Learning from a Minibinder, One Replacement at a Time

The target is a zinc/iron-chelating domain-containing protein from unclassified Aenigmarchaeota.

Target sequence: MLPPKMKQLVLPRGCSSCKYCCEFSPECSYFSPLFTKEQKDEALKRGLNNDNFKKVDKGLYTVILKKEKDYLVCPFLGRKNWECRINGCKPFDCSLYPFILMRDKKGKAVIGVFKNCPGINKMVGGKAFQEYVYYLKKTFESEEFKEFIQKYPKHIWNYEEEAEVVEEIGLKISMS
Starting minibinder: MPEYSIHEVSQDSPAYRLFMAGSGAARAVQRGQMSLEEARRIVDRLLRELEREAERGDENALIAYHVLRRARERQLG

Co-folded model of the target and the binder:
């Protein structure tokens, strides 16, 4: 199953400090994105290697990160142009970055944002930011998204201290 | 008493790396890649290290200790 296709507010440009970007701290290997089987199959059609994936649950995969000198790098990062080789079919987590679907401290579903992202921190509180947050809220409250997240609830993160909560979602999570 | 934020910790500090390792263990439990017991052992070791550095006057470690401890209680029991 594929998540609803989403517009992205911030275009990735090789941010090195974010746990959802293409580069990860060595301690952050478990923050690599989750792929469904359909997303993995699409990446394979683009000539990416099956050996880059590791199964983590029924129908869910993560990408095996490459070790660089001081950090880990997604193997799908295009070295010539610093663009993602799977643009147009990115996994859910990458399609949201720097936003995150997570639980708040009380377990309620919320939209968070990593404000240390250079592409977003100057936009916080602005009109484009607020309109995008509303867009995400409507997307996550849609019936199409409810079907996706009910099947793959691991896409909802536990509360992340590095993120700031920016919106509540009317999403019932029946399989948590 | 002020509520500490991880944003008050320098991202290039050793304390931040210890905090991120603890966050990683909790994520691994959520993904089914690590047992709860193993994650607890890892995070408790990280908390002891942060506490020792805080006692030596490391402000980054003090803040990271409190943030990681509350996350541990919330996510790992």
């Amino acid at each position: 199953m594929l998540p609803p296709k989403m517009k992205q507010l911030v275009l990735p440009r090789g941010c090195s400090s974010c746990k959802y970007c293409c580069e990860f701290s060595p301690e952050c290997s478990y923050f690599s994105p989750l792929f469904t089987k359909e997303q993995k199959d699409e990446a394979l059609k683009r000539g990416l290697n099956n050996d880059n994936f590791k199964k983590v649950d029924k129908g869910l995969y993560t990408v095996i990160l490459k070790k660089e000198k001081d950090y880990l790098v997604c193997p799908f990062l295009g070295r010539k142009n610093w663009e993602c080789r799977i643009n147009g079919c990115k996994p859910f987590d990458c399609s949201l970055y720097p936003f995150i679907l997570m639980r708040d401290k009380k377990g309620k579903a919320v939209i968070g944002v990593f404000k240390n992202c250079p592409g977003i921190n100057k936009m916080v509180g602005g009109k484009a930011f607020q309109e995008y947050v509303y867009y995400l809220k409507k997307t996550f409250e849609s019936e199409e998204f409810k079907e996706f997240i009910q099947k793959y609830p691991k896409h909802i993160w536990n509360y992340e201290e590095e993120a700031e909560v920016v919106e509540e979602i009317g999403l019932k999570i029946s399989m948590s | 008493m002020p509520e500490y934020s991880i944003h008050e910790v320098s991202q290039d500090s050793p304390a931040y790396r210890l905090f991120m390792a603890g966050s990683g263990a909790a994520r691994a439990v959520q993904r089914g890649q690590m047992s709860l017991e193993e994650a607890r052992r890892i995070v408790d070791r990280l908390l002891r290290e942060l506490e020792r550095e805080a006692e030596r006057g490391d402000e980054n470690a003090l803040i990271a200790y409190h943030v990681l401890r509350r996350a541990r209680e919330r996510q790992l029991g």

All structures and binding outcomes here are computed predictions; nothing was measured in a laboratory.

1. Following Q75G, how does the binder compare with the starting design in its binding to the target? Result: it is predicted to bind comparably, so the start remains the best design so far. Gln75 lies near the end of the binder's third helix, where it touches the target's Asn158 and its side chain hydrogen-bonds to the backbone of Tyr159. Gly75 has no side chain and makes no steady contact. The loss costs little, which suggests that this edge contact contributes little.

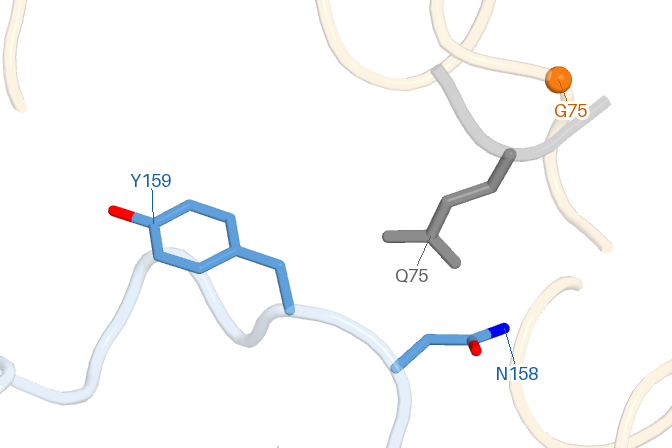
Close-up of Q75G, with the old side chain in gray, the new one in orange and the target's Asn158 and Tyr159 in blue. Only one of the repeated predictions is pictured each time, with dashes for its possible hydrogen bonds; a bond that most other predictions lack is treated as absent in the text.

2. Is the R27Q variant predicted to be the better binder here? Result: no, it is predicted comparable, and the best design so far is unchanged. Arg27, on the binder's first helix, lies against the target's Tyr30, Phe31 and Trp157. Gln27 leaves Tyr30 but keeps the other two, and adds hydrogen bonds to Glu160 and the backbone of Asn158. Nearby, the binder's Arg31 trades several hydrogen bonds for a salt bridge with Asp93. Gains and losses seem to balance.

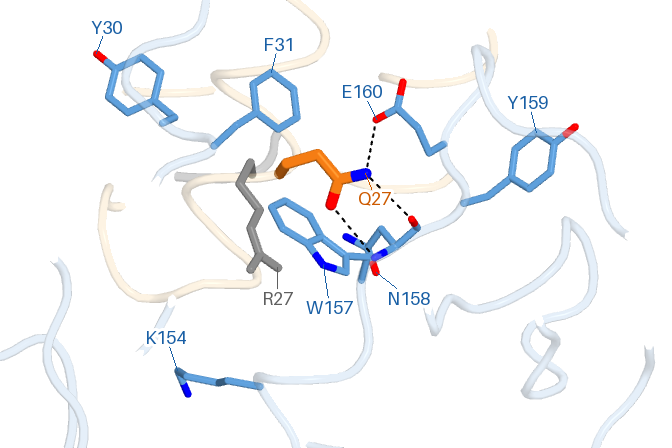
Close-up of R27Q with the target's Tyr30, Phe31, Lys154, Trp157, Asn158, Tyr159 and Glu160.

3. If we swap in the S23Y variant, does the binder hold onto the target any differently? Result: yes, it is predicted to lose much of its hold, and it is not kept. Ser23, on the first helix, only grazes the target's Phe31. Tyr23 reaches much more: Phe31, Glu160 and Glu161, with hydrogen bonds to the backbone of Tyr159 and Glu161. Meanwhile the binder's Arg27 loses Phe31. Tyr carries no charge to answer the acids here, but that alone hardly explains so large a drop.

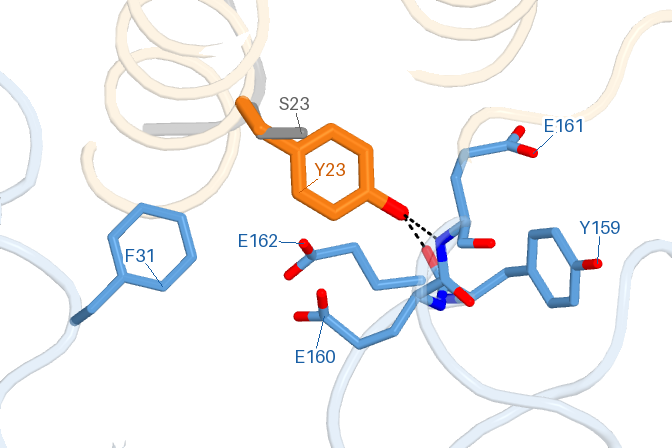
Close-up of S23Y with the target's Phe31, Tyr159, Glu160, Glu161 and Glu162.

4. Consider A28R. Does it raise, lower, or preserve binding to the target? Result: it is predicted to lower it by a wide margin, so Ala28 stays. This small first-helix residue sits against the target's Tyr30. The model cannot place Arg28 reliably, so its contacts are unknown. A likely reason for the drop is size: a long, charged side chain may not fit where a methyl group did.

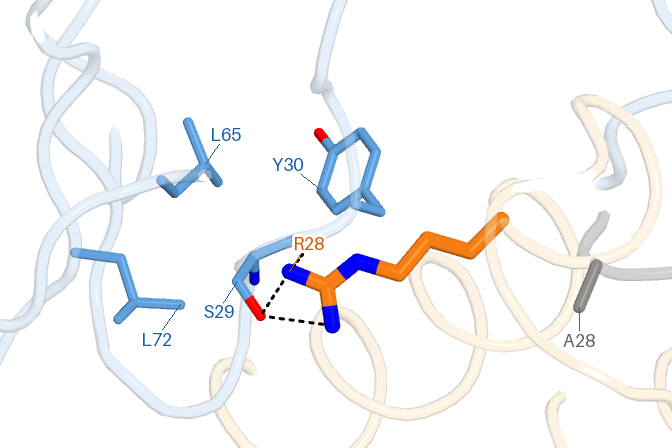
Close-up of A28R with the target's Ser29, Tyr30, Leu65 and Leu72.

5. Would Q75L disrupt binding to the target? Result: no, predicted binding looks undisturbed, and the best design so far stands. Leu75 still touches the target's Asn158 but, being nonpolar, cannot keep the side-chain hydrogen bond to the backbone of Tyr159. Elsewhere, the binder's Gln11 gains a hydrogen bond to Asn116. As with Gly at this position, losing the bond from Gln75 appears tolerable.

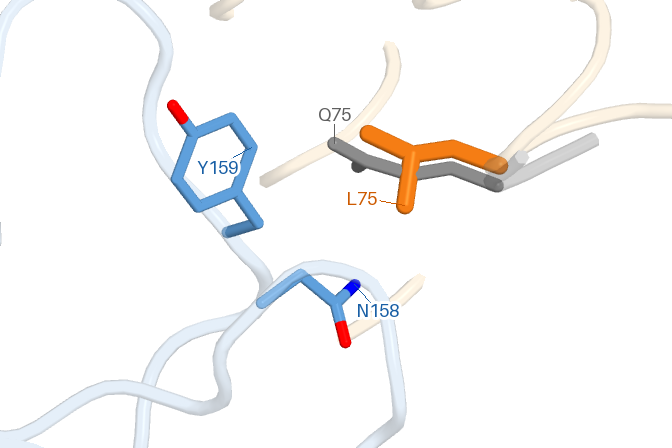
Close-up of Q75L with the target's Asn158 and Tyr159.

6. For my report I need a short answer, if you would be so kind: what is the expected effect of F19K on binding? Result: it is expected to have no effect, so the replacement is not carried forward. Phe19, on the first helix, lies over the target's Glu161 and Glu162. Lys19 gives up that contact for a salt bridge with Glu162, while the binder's His7 loses its hydrogen bond to the backbone of Glu162. The new charge pair probably makes up for the lost aromatic surface.

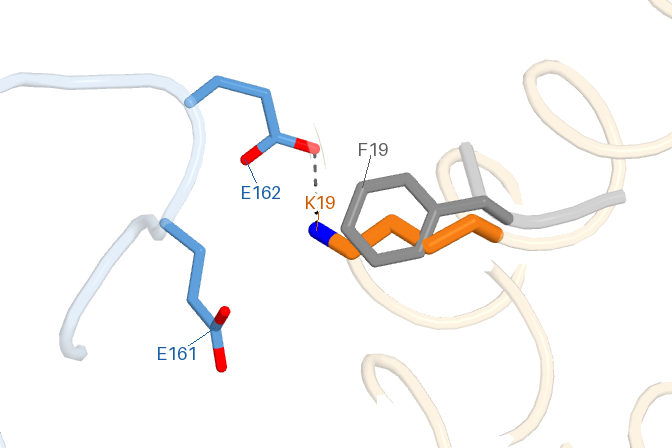
Close-up of F19K with the target's Glu161 and Glu162.

7. Following V67K, how does the binder compare with the best design so far in its binding to the target? Result: it is predicted to bind worse, and Val67 is retained. Val67, on the third helix, rests on the target's Glu161. Lys67 stays there and forms a salt bridge with it, but the binder's Arg70 loses its own salt bridge with the same residue. Two positive side chains are probably competing for one acid, so little is gained.

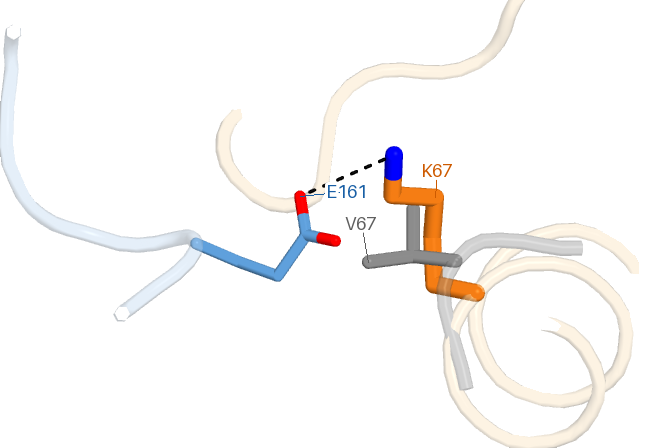
Close-up of V67K with the target's Glu161.

8. Is the Q11E variant predicted to be the better binder here? Result: no, it is predicted worse, and Gln11 stays. This loop residue makes only slight contact with the target's Asn116, and Glu11 does the same. The changes lie elsewhere: the binder's Arg27 leaves Tyr30 for a salt bridge with Glu160, and Arg31 gives up hydrogen bonds to Thr62 and the backbone of Tyr30 while pairing with Asp93. The contacts do not show clearly why binding should weaken.

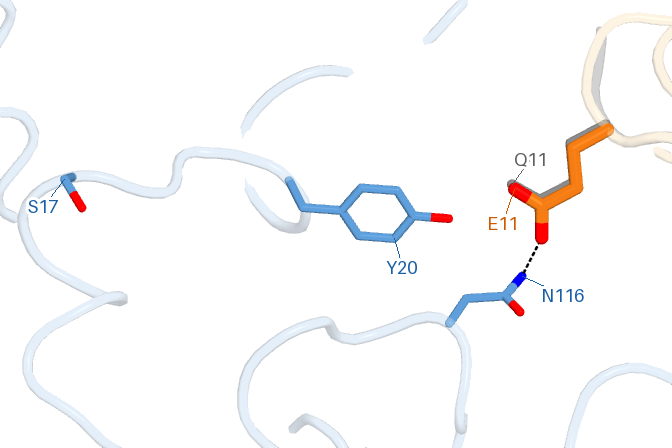
Close-up of Q11E with the target's Ser17, Tyr20 and Asn116.

9. If we swap in the A21V variant, does the binder hold onto the target any differently? Result: yes, it is predicted to lose hold, so the best design so far keeps Ala21. Both Ala21 and Val21, on the first helix, touch the target's Glu27. With Val in place, however, the binder's Arg17 loses Glu27, Met20 loses Cys28 and Arg27 loses Tyr30. The extra bulk may nudge the helix away from its neighbors on the target.

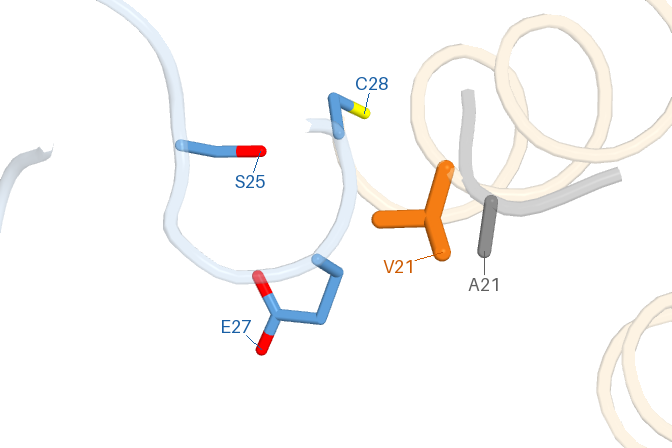
Close-up of A21V with the target's Ser25, Glu27 and Cys28.

10. Consider R17K. Does it raise, lower, or preserve binding to the target? Result: it is predicted to preserve it, and the best design so far does not change. Arg17, on the first helix, lies against the target's Glu27, and Lys17 does the same. Both side chains are long and positively charged, which suits an acidic neighbor and probably explains why the exchange is neutral.

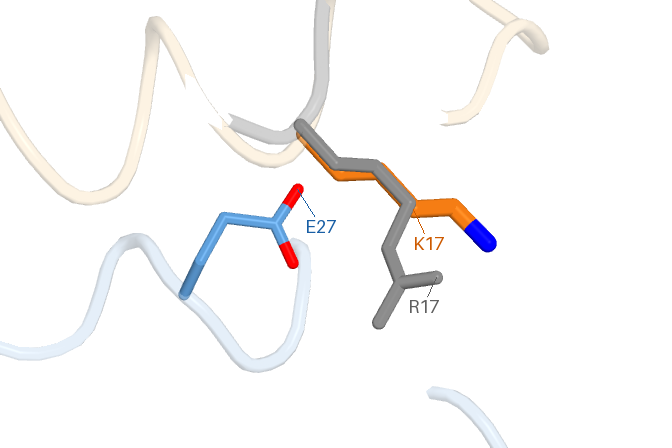
Close-up of R17K with the target's Glu27.

11. Would S23R disrupt binding to the target? Result: no, it is predicted to enhance binding, and S23R becomes the best design so far. Where Ser23 only grazes Phe31, Arg23 lies on the target's Trp157, hydrogen-bonds to the backbone of Asn158 and forms a salt bridge with Glu162. The binder's His7 loses its hydrogen bond to Glu162's backbone. The positive charge probably matters: Tyr23 also made many contacts, but could not pair with an acid.

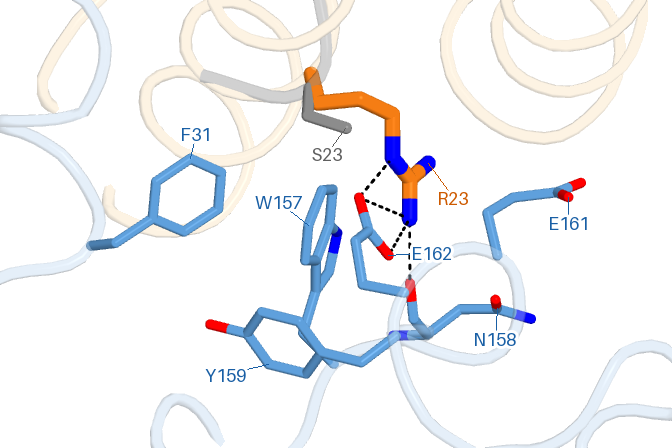
Close-up of S23R with the target's Phe31, Trp157, Asn158, Tyr159, Glu161 and Glu162.

12. For my report I need a short answer, if you would be so kind: what is the expected effect of Q75D, added to S23R, on binding? Result: it is expected to enhance binding, so S23R/Q75D is now the best design so far. In the S23R design, Gln75 lies against the target's Trp157. The shorter, negatively charged Asp75 only skims it, and the binder's Arg31 loses its hydrogen bond to Thr62. These contacts do not explain the gain.

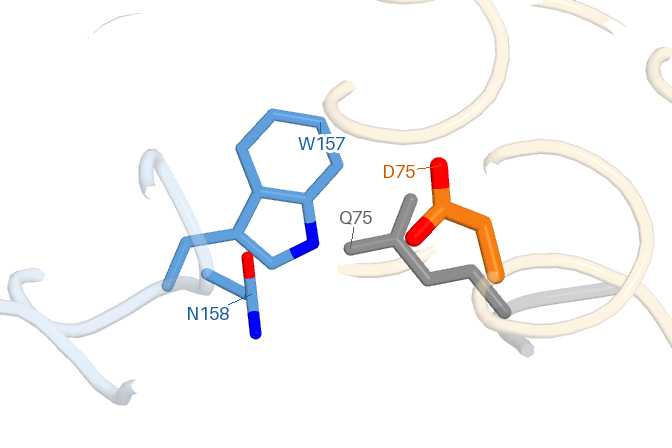
Close-up of Q75D with the target's Trp157 and Asn158.

13. Following R27L, how does the binder compare with the best design so far in its binding to the target? Result: it is predicted to bind comparably, and Arg27 stays. Leu27 keeps contact with the target's Phe31 and Trp157 but loses the hydrogen bonds to Tyr159 and the backbone of Lys154. As Gln27 also kept the two aromatic contacts and was neutral, those contacts may matter more here than the charge.

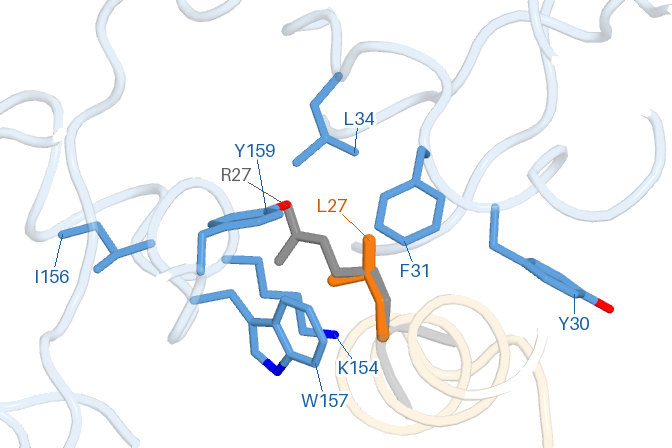
Close-up of R27L with the target's Tyr30, Phe31, Leu34, Lys154, Ile156, Trp157 and Tyr159.

14. Is the M34I variant predicted to be the better binder here? Result: no, it is predicted comparable, so the best design so far is unchanged. Met34, in the loop after the first helix, rests on the target's Tyr30. Ile34, also nonpolar but shorter, makes only light contact. The contact with Met34 probably adds little.

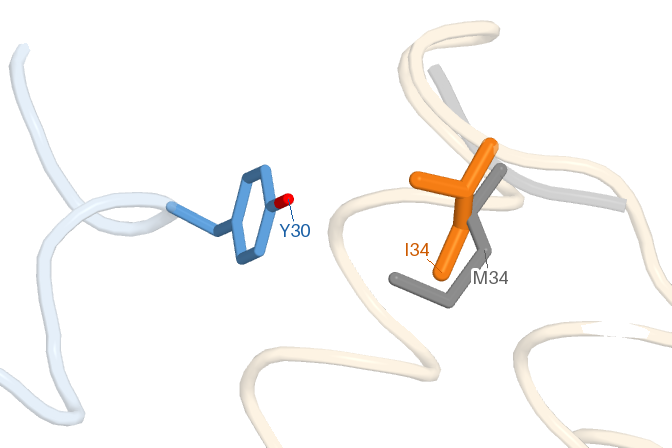
Close-up of M34I with the target's Tyr30.

15. If we swap in the H7D variant, does the binder hold onto the target any differently? Result: yes, it is predicted to lose hold, and His7 is kept. His7, in the opening loop, lies against the target's Glu162. Asp7 turns to Lys115 and forms a salt bridge, but the binder's Arg23 loses Trp157, Asn158 and its salt bridge with Glu162. An acid is probably a poor neighbor for Glu162, and the new pair does not compensate.

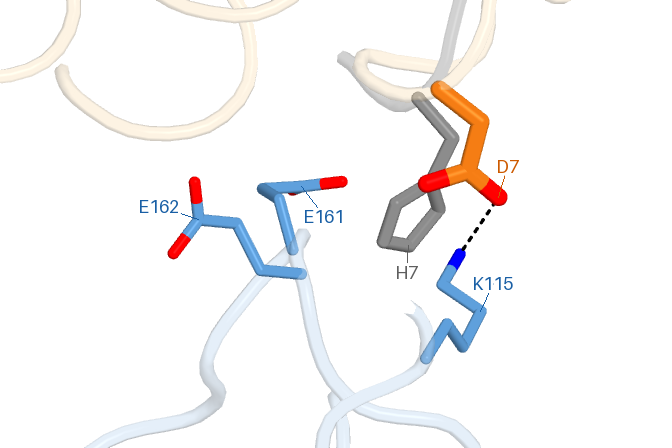
Close-up of H7D with the target's Lys115, Glu161 and Glu162.

16. Consider R70F. Does it raise, lower, or preserve binding to the target? Result: it is predicted to lower it, so Arg70 remains. Arg70, on the third helix, forms a salt bridge with the target's Glu161. Phe70 lies on Lys105 instead, and the binder's Arg23 loses its contacts with Trp157 and Asn158. The likeliest reason is that Phe has no charge with which to hold Glu161.

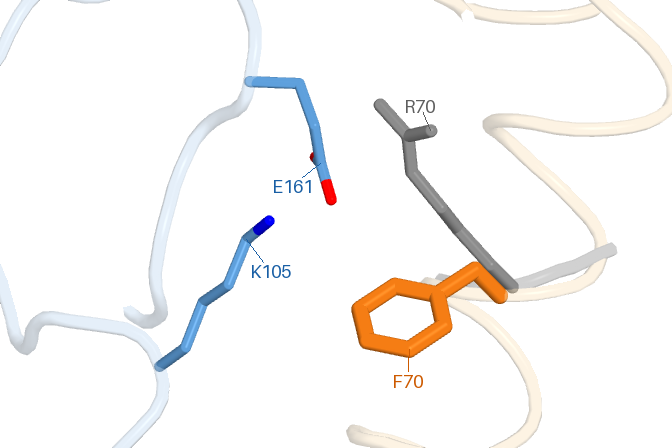
Close-up of R70F with the target's Lys105 and Glu161.

17. Would A26F disrupt binding to the target? Result: yes, binding is predicted to be badly disrupted, and Ala26 stays. Ala26, on the first helix, touches the target's Trp157. Phe26 touches it too, while the binder's Arg27 loses its hydrogen bond to Tyr159. R27L lost that bond without harm, so the size of Phe, in a place that held a small residue, is the likelier problem.

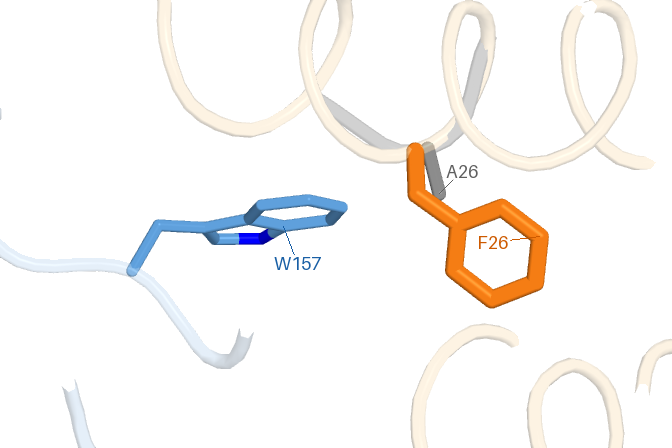
Close-up of A26F with the target's Trp157.

18. For my report I need a short answer, if you would be so kind: what is the expected effect of M20R on binding? Result: it is expected to have no effect, and the best design so far keeps Met20. Met20, on the first helix, lies against the target's Cys28 and Phe31. Arg20 keeps both and adds a salt bridge with Glu162. That acid is already paired with the binder's Arg23, so a second positive charge may add little.

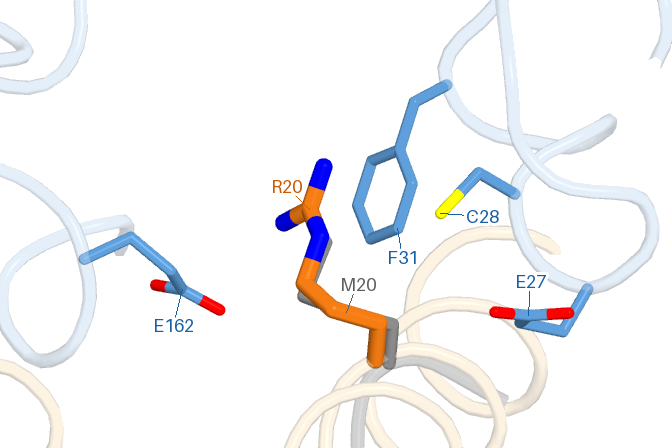
Close-up of M20R with the target's Glu27, Cys28, Phe31 and Glu162.

The overall best is S23R/Q75D, predicted to bind far better than the start.

Final design: MPEYSIHEVSQDSPAYRLFMAGRGAARAVQRGQMSLEEARRIVDRLLRELEREAERGDENALIAYHVLRRARERDLG

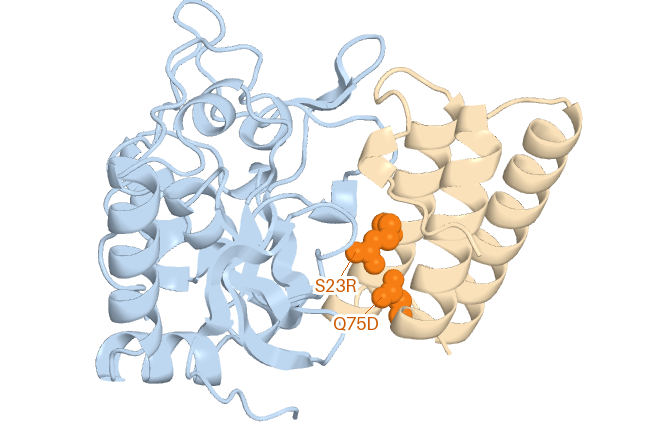
The whole final complex, with the target in pale blue, the binder in pale orange and the side chains that differ from the start as orange spheres.

What does this target want from a binder? The predictions favor a first helix that lies along the target's aromatic residues Tyr30, Phe31 and Trp157 and carries positive charge toward its acids. Position 23 is the clearest case: Arg is favored, while Tyr is strongly disfavored despite its many contacts. Position 17 accepts either Arg or Lys beside Glu27. Position 27 accepts Arg, Gln or Leu, all of which keep Phe31 and Trp157. Positions 19 and 20 tolerate either a nonpolar or a positive residue, and position 34 accepts Met or Ile.

Small residues are favored where the helix runs close to the target. Ala26 and Ala28 should stay small, since Phe and Arg there are predicted to be very costly, and Val at position 21 is a milder mistake.

On the third helix, Arg70 is favored for its salt bridge with Glu161, and a second positive charge at position 67 is not. Asp at position 75 is favored alongside Arg23, for reasons the contacts leave open; Gly and Leu were neutral there, but were tried only before Arg23 was present. In the opening loop, acids at positions 7 and 11 are best avoided, although the reason at 11 is unclear.